# Side-chain replacements in a nanobody against a bacterial DUF4177 protein

The target, a bacterial DUF4177 domain-containing protein or one domain of it: MDYQTKTVHLSQKFEDIQNNDRELTAVLNAFASKGYRLDKIVPDERFVSDRDAKKVFVMIFKRETEGPA

The starting nanobody (VHH): DVQLVESGGGLVQPGGSLRLSCAASESIAGILLMAWYRQGPGEQRELVAVIYVFGLALYADSVKGRFTISRDNAKNMVYLLMSNLRPEDTAVYYCNRPYSGPWGQGTQVTVSS

Co-folded model of the target and the binder:
Amino acid sequence: MDYQTKTVHLSQKFEDIQNNDRELTAVLNAFASKGYRLDKIVPDERFVSDRDAKKVFVMIFKRETEGPA
Amino acid sequence: DVQLVESGGGLVQPGGSLRLSCAASESIAGILLMAWYRQGPGEQRELVAVIYVFGLALYADSVKGRFTISRDNAKNMVYLLMSNLRPEDTAVYYCNRPYSGPWGQGTQVTVSS
Repeated sequence: MDYQTKTVHLSQKFEDIQNNDRELTAVLNAFASKGYRLDKIVPDERFVSDRDAKKVFVMIFKRETEGPA
Repeated sequence: DVQLVESGGGLVQPGGSLRLSCAASESIAGILLMAWYRQGPGEQRELVAVIYVFGLALYADSVKGRFTISRDNAKNMVYLLMSNLRPEDTAVYYCNRPYSGPWGQGTQVTVSS
């Protein structure tokens, strides 16, 4: 099992919902083209944001390698 | 089209709490965003809260800190927990996908002393 991560910054403003969606879709498709699939999205607590700042999430991707040895 | 049925509204005193429920006719586990809207007397319908399938929630400034949106993808339910209610929260509340119509019947919330 091969893992990679991607950090994304998602807006907390209503007017940016569609932009958040486009960013997430772009990341998903970029990793899918390399054979990865999304495993989970977790918040990144190291980047505590204020009320108007973006929230930070880590997208964790996995890709099947050769089966267990 | 997904059919959405709102419930849980009622009459409540200022400072009180209510939990609104939204039952979906089909799976919401594949729906990125679910939302609550409200429309007060003589007002335009406004977005109150949205929640991503992975749990990120966004709130209107007027309700931030008082309302909590949640979703149960296994039960096809969306919830709005409203606390510390104020008279200005009086409205018909609607559940929907963001920027989507048509609207359901909604559920009336009335906050008065």

The site combined helical target residues (Phe14, Ile17, Gln18, Asn20, Asp21, Leu24, Thr25, Leu28), strand residues (Leu10, Ser11, Leu38, Ile41, Lys55, Phe57) and the loop residues Gln12 and Lys13. The binder initially met it through CDR2 and the framework residues Leu47 and Ala60. Numbering is sequential along each chain, not by an antibody scheme.

All structures and binding outcomes here were predicted by computer, and none was measured. Each round modified the current lead and was judged against it.

## The rim and the CDR2 loop

Round 1 made Y59G+Y99H. Binder Tyr59 had only grazed target Phe14, and Tyr99 had brushed target Ile17 and Gln18. With this pair, the binder was predicted to bind about as before, and the starting design remained the lead. Gly59 stayed marginal and His99 had no lasting contact, suggesting that neither tyrosine contributed much at this stage.

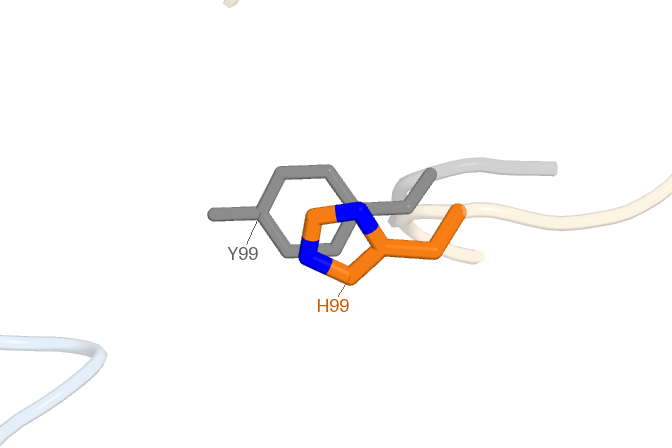
Y99H, with no target residue near enough to draw; close-ups show old side chains in gray, new ones in orange and target residues in blue. In every panel, a dashed line is a polar contact in that particular model; the text goes by what most predictions agree on, which may be fewer bonds.

Round 2 tried F54K, replacing a ring that lay against target Leu10, Leu24, Ile41 and Phe57. The predicted effect on binding was a loss. The variant could not be placed reliably, probably because this nonpolar cluster offered nothing to compensate a buried charge.

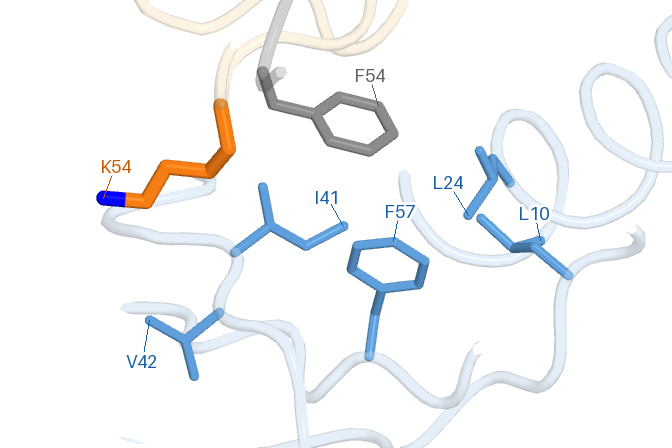
F54K beside target Leu10, Leu24, Ile41 and Phe57.

Round 3 combined Y52T+F54H. Binder Tyr52 had hydrogen-bonded to target Asn20 and touched Leu24, while Phe54 occupied the nonpolar cluster. The model expected binding to fall, and gave no dependable pose. Threonine lacks tyrosine's reach and histidine is more polar than phenylalanine, so either could have been responsible.

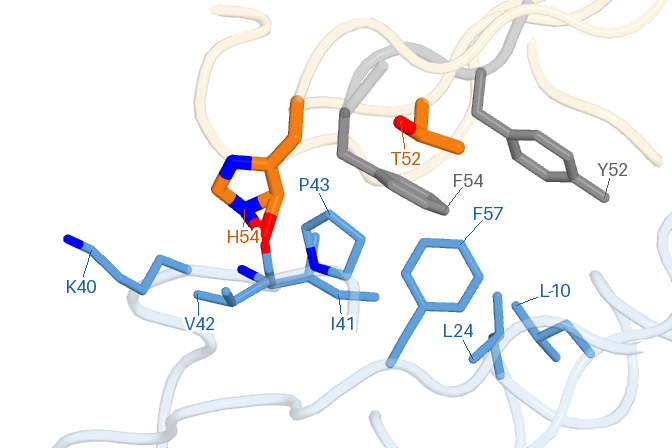
Y52T+F54H near target Leu10, Leu24, Ile41 and Phe57.

Round 4 tested F54R, again replacing the ring among target Leu10, Leu24, Ile41 and Phe57. The binder was predicted to bind less readily, and its placement was uncertain. As with lysine, a long aliphatic stem apparently could not offset a charged tip.

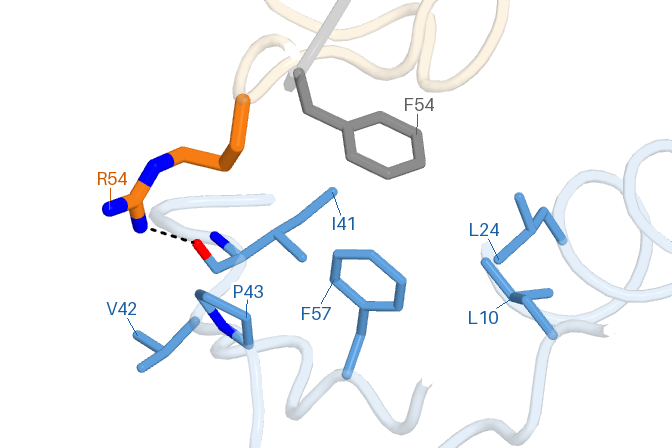
F54R with target Leu10, Leu24, Ile41 and Phe57.

Round 5 made F54M+L58Q, changing that same ring along with binder Leu58, which had rested on target Gln12, Phe14 and Ile17. The computed call was a gain in binding, and the pair entered the lead. Met54 touched target Ile41 and Phe57, while Gln58 hydrogen-bonded to the backbone of target Ser11, Gln12 and Lys13 and still met Ile17. Binder Tyr52 settled against target Asn20, and Leu56 left target Leu10. Methionine kept position 54 nonpolar and glutamine plausibly satisfied exposed backbone groups, but the credit belonged to the pair.

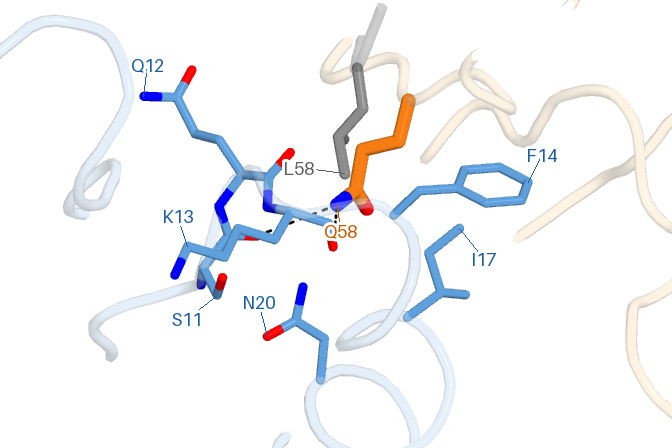
L58Q beside target Ser11, Gln12, Lys13, Phe14 and Ile17.

## The helical face and the adjoining strands

Round 6 introduced L32V+V50Y. Binder Leu32 had contacted target Leu24 and Leu28, and Val50 had contacted target Ile17. Binding was expected to weaken, and the lead stood. No reliable pose emerged. Tyrosine may have crowded a space suited to valine, although the branching of Val32 could also have mattered.

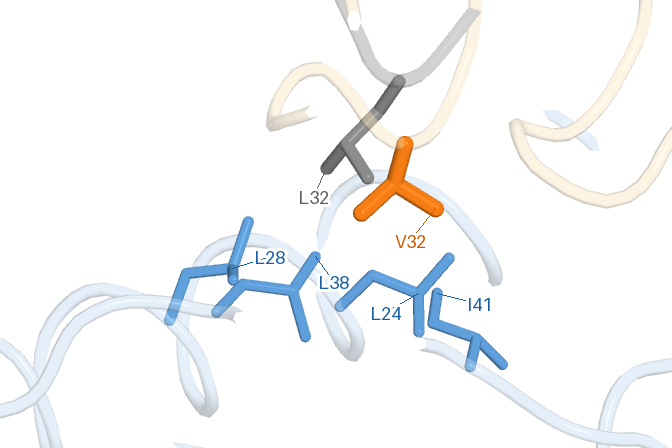
L32V near target Leu24, Leu28, Leu38 and Ile41.

Round 7 paired L56E+Q58S. Binder Leu56 had leaned on target Phe57, and Gln58 had engaged the backbone from target Ser11 to Lys13, plus Ile17. This binder was predicted to bind far less readily, with no trustworthy placement. A carboxylate beside an aromatic ring and a shortened hydrogen-bonding side chain were both plausible costs.

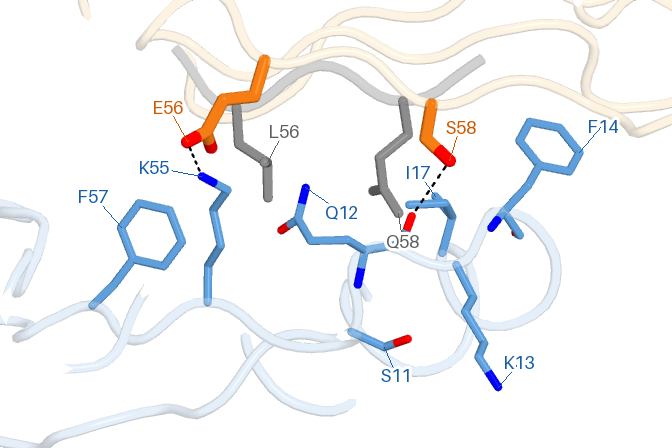
L56E+Q58S with target Ser11, Gln12, Lys13, Ile17, Lys55 and Phe57.

Round 8 made M54P+Y99F. Binder Met54 had touched target Ile41 and Phe57, while Tyr99 by then lay against target Gln18 and hydrogen-bonded to its backbone. The prediction was a loss of binding. Pro54 held no consistent contact, and Phe99 met target Ile17 and Gln18 without the hydrogen bond. Binder Val53 and Leu56 reached target Ile41, Leu56 regained Leu10, and Gln58 left Ile17. Neighbors thus seemed to fill in for proline, but not enough to offset both replacements.

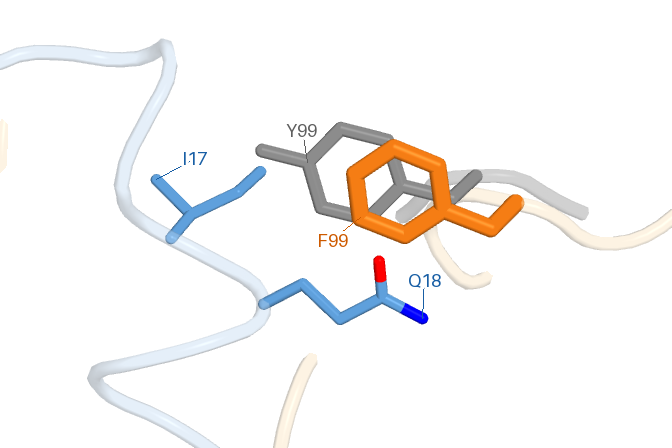
Y99F beside target Ile17 and Gln18.

Round 9 isolated Q58S, removing the amide that bonded to the backbone of target Ser11, Gln12 and Lys13 from a side chain that also touched Ile17. The model expected binding to fall. Ser58 kept the Gln12 bond and met target Phe14 instead of Ile17, while binder Leu56 regained target Leu10. Serine was probably too short to span both the loop backbone and Ile17.

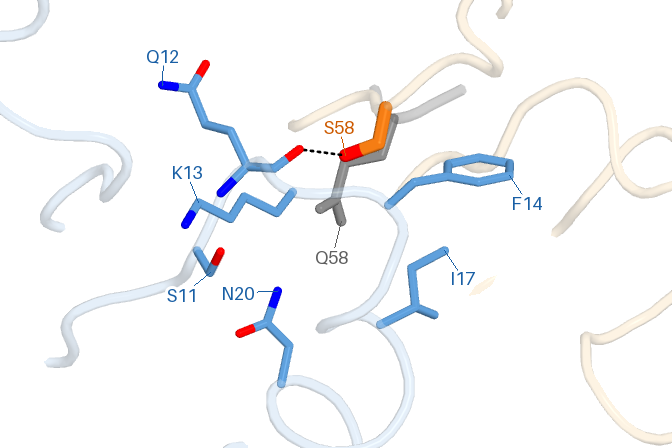
Q58S with target Ser11, Gln12, Lys13, Phe14 and Ile17.

Round 10 tried L33F+Y52S. Binder Leu33 had sat against target Asp21, and Tyr52 had covered target Asn20 and Leu24, hydrogen-bonding to the former. Predicted binding was much weaker, and the model settled on no clear arrangement. Serine likely could not replace the ring and its distant hydroxyl, while phenylalanine may have crowded the helical face.

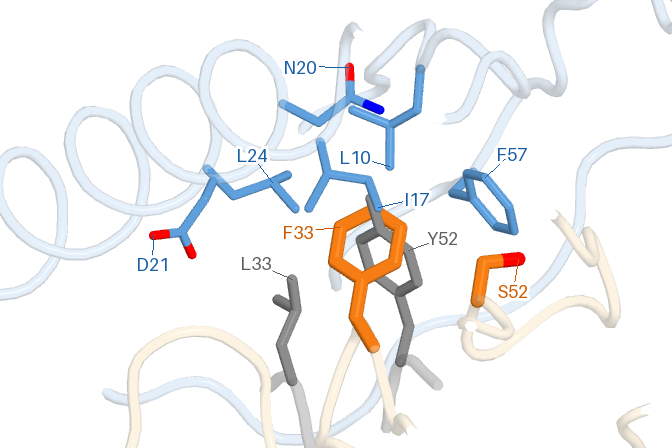
L33F+Y52S near target Ile17, Asn20, Asp21 and Leu24.

Round 11 combined Y52L+Q58F, replacing the binder side chains that hydrogen-bonded to target Asn20 and to the backbone from Ser11 to Lys13. The computed call was a large loss of binding, without a credible pose. Neither new side chain can form such bonds, so added hydrophobicity appeared a poor substitute.

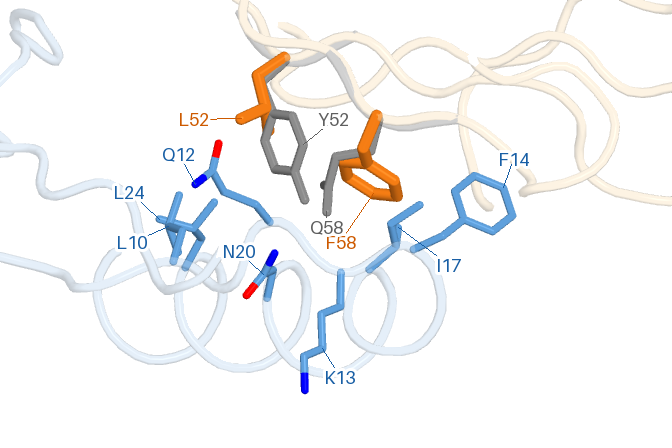
Y52L+Q58F with target Gln12, Lys13, Phe14, Ile17, Asn20 and Leu24.

Round 12 made L56S+Q58L, altering the binder's leucine on target Phe57 and its glutamine on the target loop and Ile17. Binding was expected to decline, and the complex was poorly defined. The pair put a polar group by the ring and a nonpolar one by the backbone, possibly mismatching both.

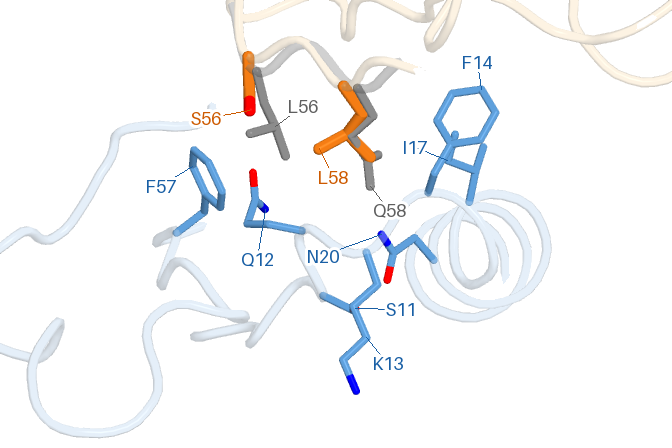
L56S+Q58L near target Ser11, Gln12, Lys13, Ile17 and Phe57.

## CDR1 and the neighboring loops

Round 13 tested L32A alone, shortening the binder side chain that touched target Leu24 and Leu28. The binder was predicted to bind more readily and became the current lead. Ala32 retained only Leu24, but binder Tyr52 reached target Leu10, and Met54 added Leu10 and Leu24. Less bulk may have let CDR2 sit deeper in the nonpolar cluster. Binder Gln58 lost its bonds to target Ser11 and Lys13, so those were apparently dispensable.

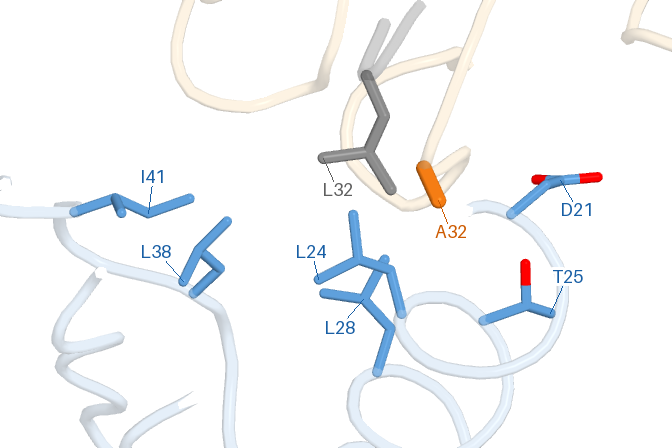
L32A beside target Asp21, Leu24, Thr25 and Leu28.

Round 14 paired L33F+Y99L. Binder Leu33 had contacted target Asp21, and Tyr99 had contacted target Gln18. The prediction was a large loss of binding, with no convincing pose. Both variants carrying Phe33 had fared badly, hinting at limited room near Asp21, though each included another replacement.

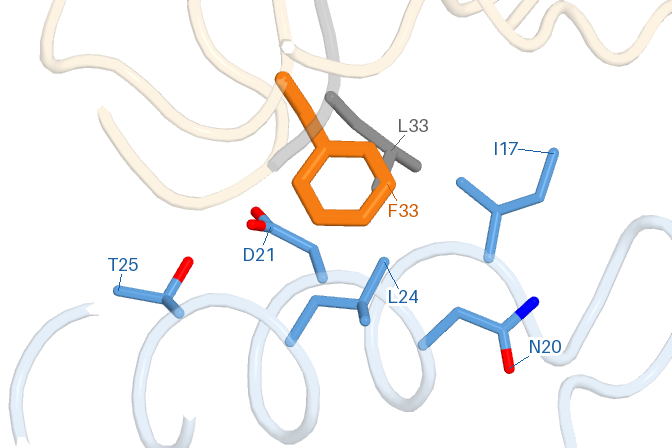
L33F near target Ile17, Asn20, Asp21 and Leu24.

Round 15 introduced A32I+L56Y. Binder Ala32 had touched target Leu24, and Leu56 had touched target Gln12 and Phe57. The model expected binding to fall. Ile32 met target Leu28 instead, and Tyr56 met target Lys55. Binder Leu47 gained target Ile17 and Tyr99 gained Asp21, but Tyr52 no longer rested on Asn20, and Met54 left Leu10 and Leu24. The added bulk may have levered CDR2 outward.

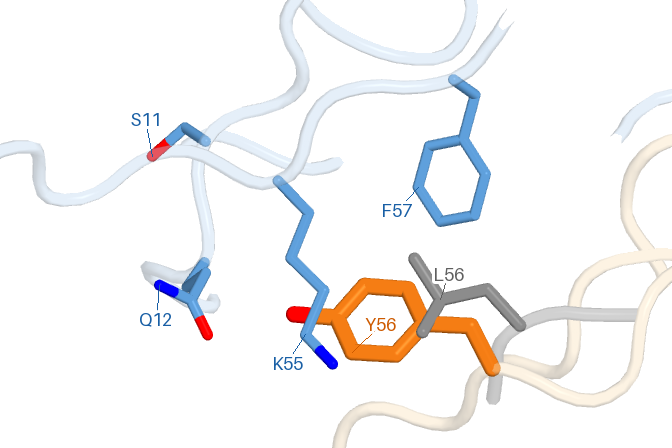
L56Y with target Ser11, Gln12, Lys55 and Phe57.

Round 16 made M54F+Q58L, restoring both starting residues. Binder Met54 had contacted target Leu10, Leu24, Ile41 and Phe57, while Gln58 bonded to the target Gln12 backbone and touched Ile17. The binder was predicted to bind far less readily. Phe54 reached only Ile41 and Phe57, and Leu58 lay on Phe14 and Ile17 with no hydrogen bond. New contacts from binder Leu33 to target Ile17 and from Pro98 to Asp21 did not compensate. This supported the methionine and glutamine pair without separating their contributions.

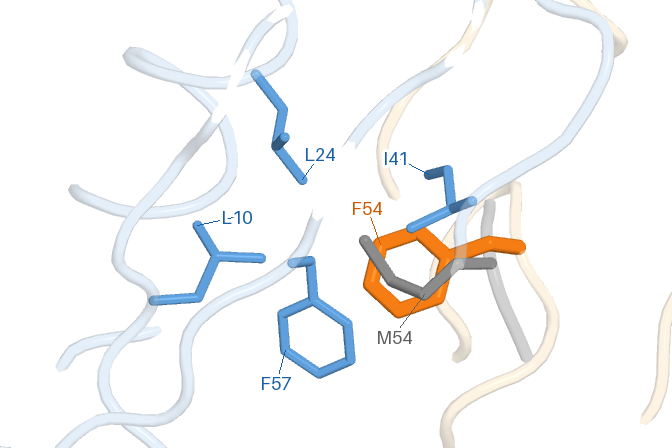
M54F among target Leu10, Leu24, Ile41 and Phe57.

Round 17 tried L56P, replacing the binder leucine against target Gln12 and Phe57. The computed call was a loss of binding. Pro56 made no persistent contact, and binder Met54 lost target Leu10, Leu24 and Phe57. Proline's constrained backbone probably distorted the loop, spreading the cost beyond its own position.

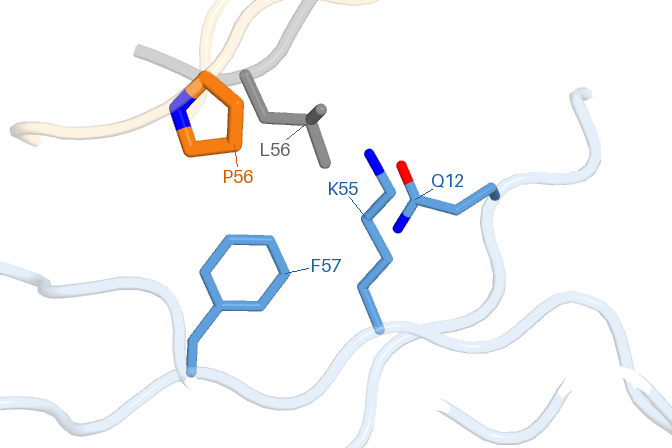
L56P near target Gln12, Lys55 and Phe57.

Round 18 combined G30V+Y59M. Binder Gly30 had only skimmed target Leu28, and Tyr59 had done the same at target Phe14. Binding was expected to rise, and the variant became the current lead. Both new residues remained peripheral, and binder Met54 lost target Leu24, so the contacts did not explain the gain.

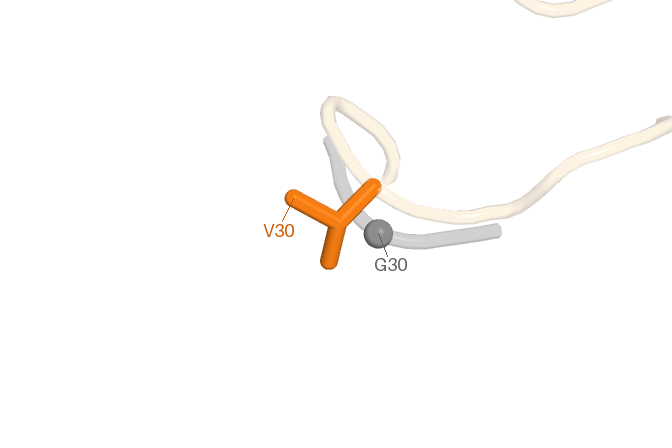
G30V, with no target residue near enough to draw.

## The whole interface

The best design overall carried G30V+L32A+F54M+L58Q+Y59M: DVQLVESGGGLVQPGGSLRLSCAASESIAVIALMAWYRQGPGEQRELVAVIYVMGLAQMADSVKGRFTISRDNAKNMVYLLMSNLRPEDTAVYYCNRPYSGPWGQGTQVTVSS

It was predicted to bind far better than the starting design, with moderate confidence in the modelled interface.

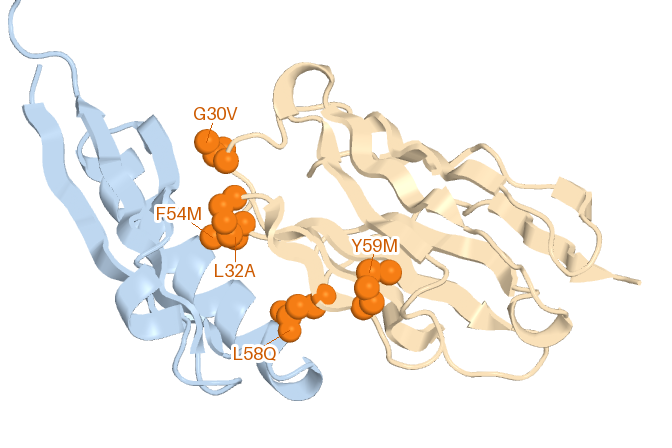
The final complex, with the target in pale blue, the binder in pale orange and side chains that differ from the start as orange spheres.

The predictions favored an interface centered on CDR2, with chemistry matched to each patch. Binder position 54 called for an uncharged, nonpolar side chain against target Ile41 and Phe57. Position 58 suited a side chain long enough to touch target Ile17 and polar enough to bond to the Gln12 backbone. Methionine and glutamine succeeded there together, and glutamine outperformed serine on its own. Position 32 favored a small alanine over leucine beside target Leu24.

The predictions also supported retaining binder Tyr52, which bonded to target Asn20 and covered Leu10 and Leu24, along with Leu56 on Phe57, Val50 on Ile17 and Leu33 on Asp21, though most of that evidence came from paired replacements. Binder Leu47 and Ala60 flanked target Phe14 and were never varied, while Pro98 and Tyr99 met Asp21 and Gln18. Val30 and Met59 helped as a pair for reasons that remained unclear.

The clearest things to avoid, by these predictions, were a positive charge at binder position 54, proline at 56, and shortening Gln58 to serine. Paired replacements also argued against histidine or proline at 54, added bulk at 32, 33 or 50, and purely hydrophobic side chains at 52 or 58.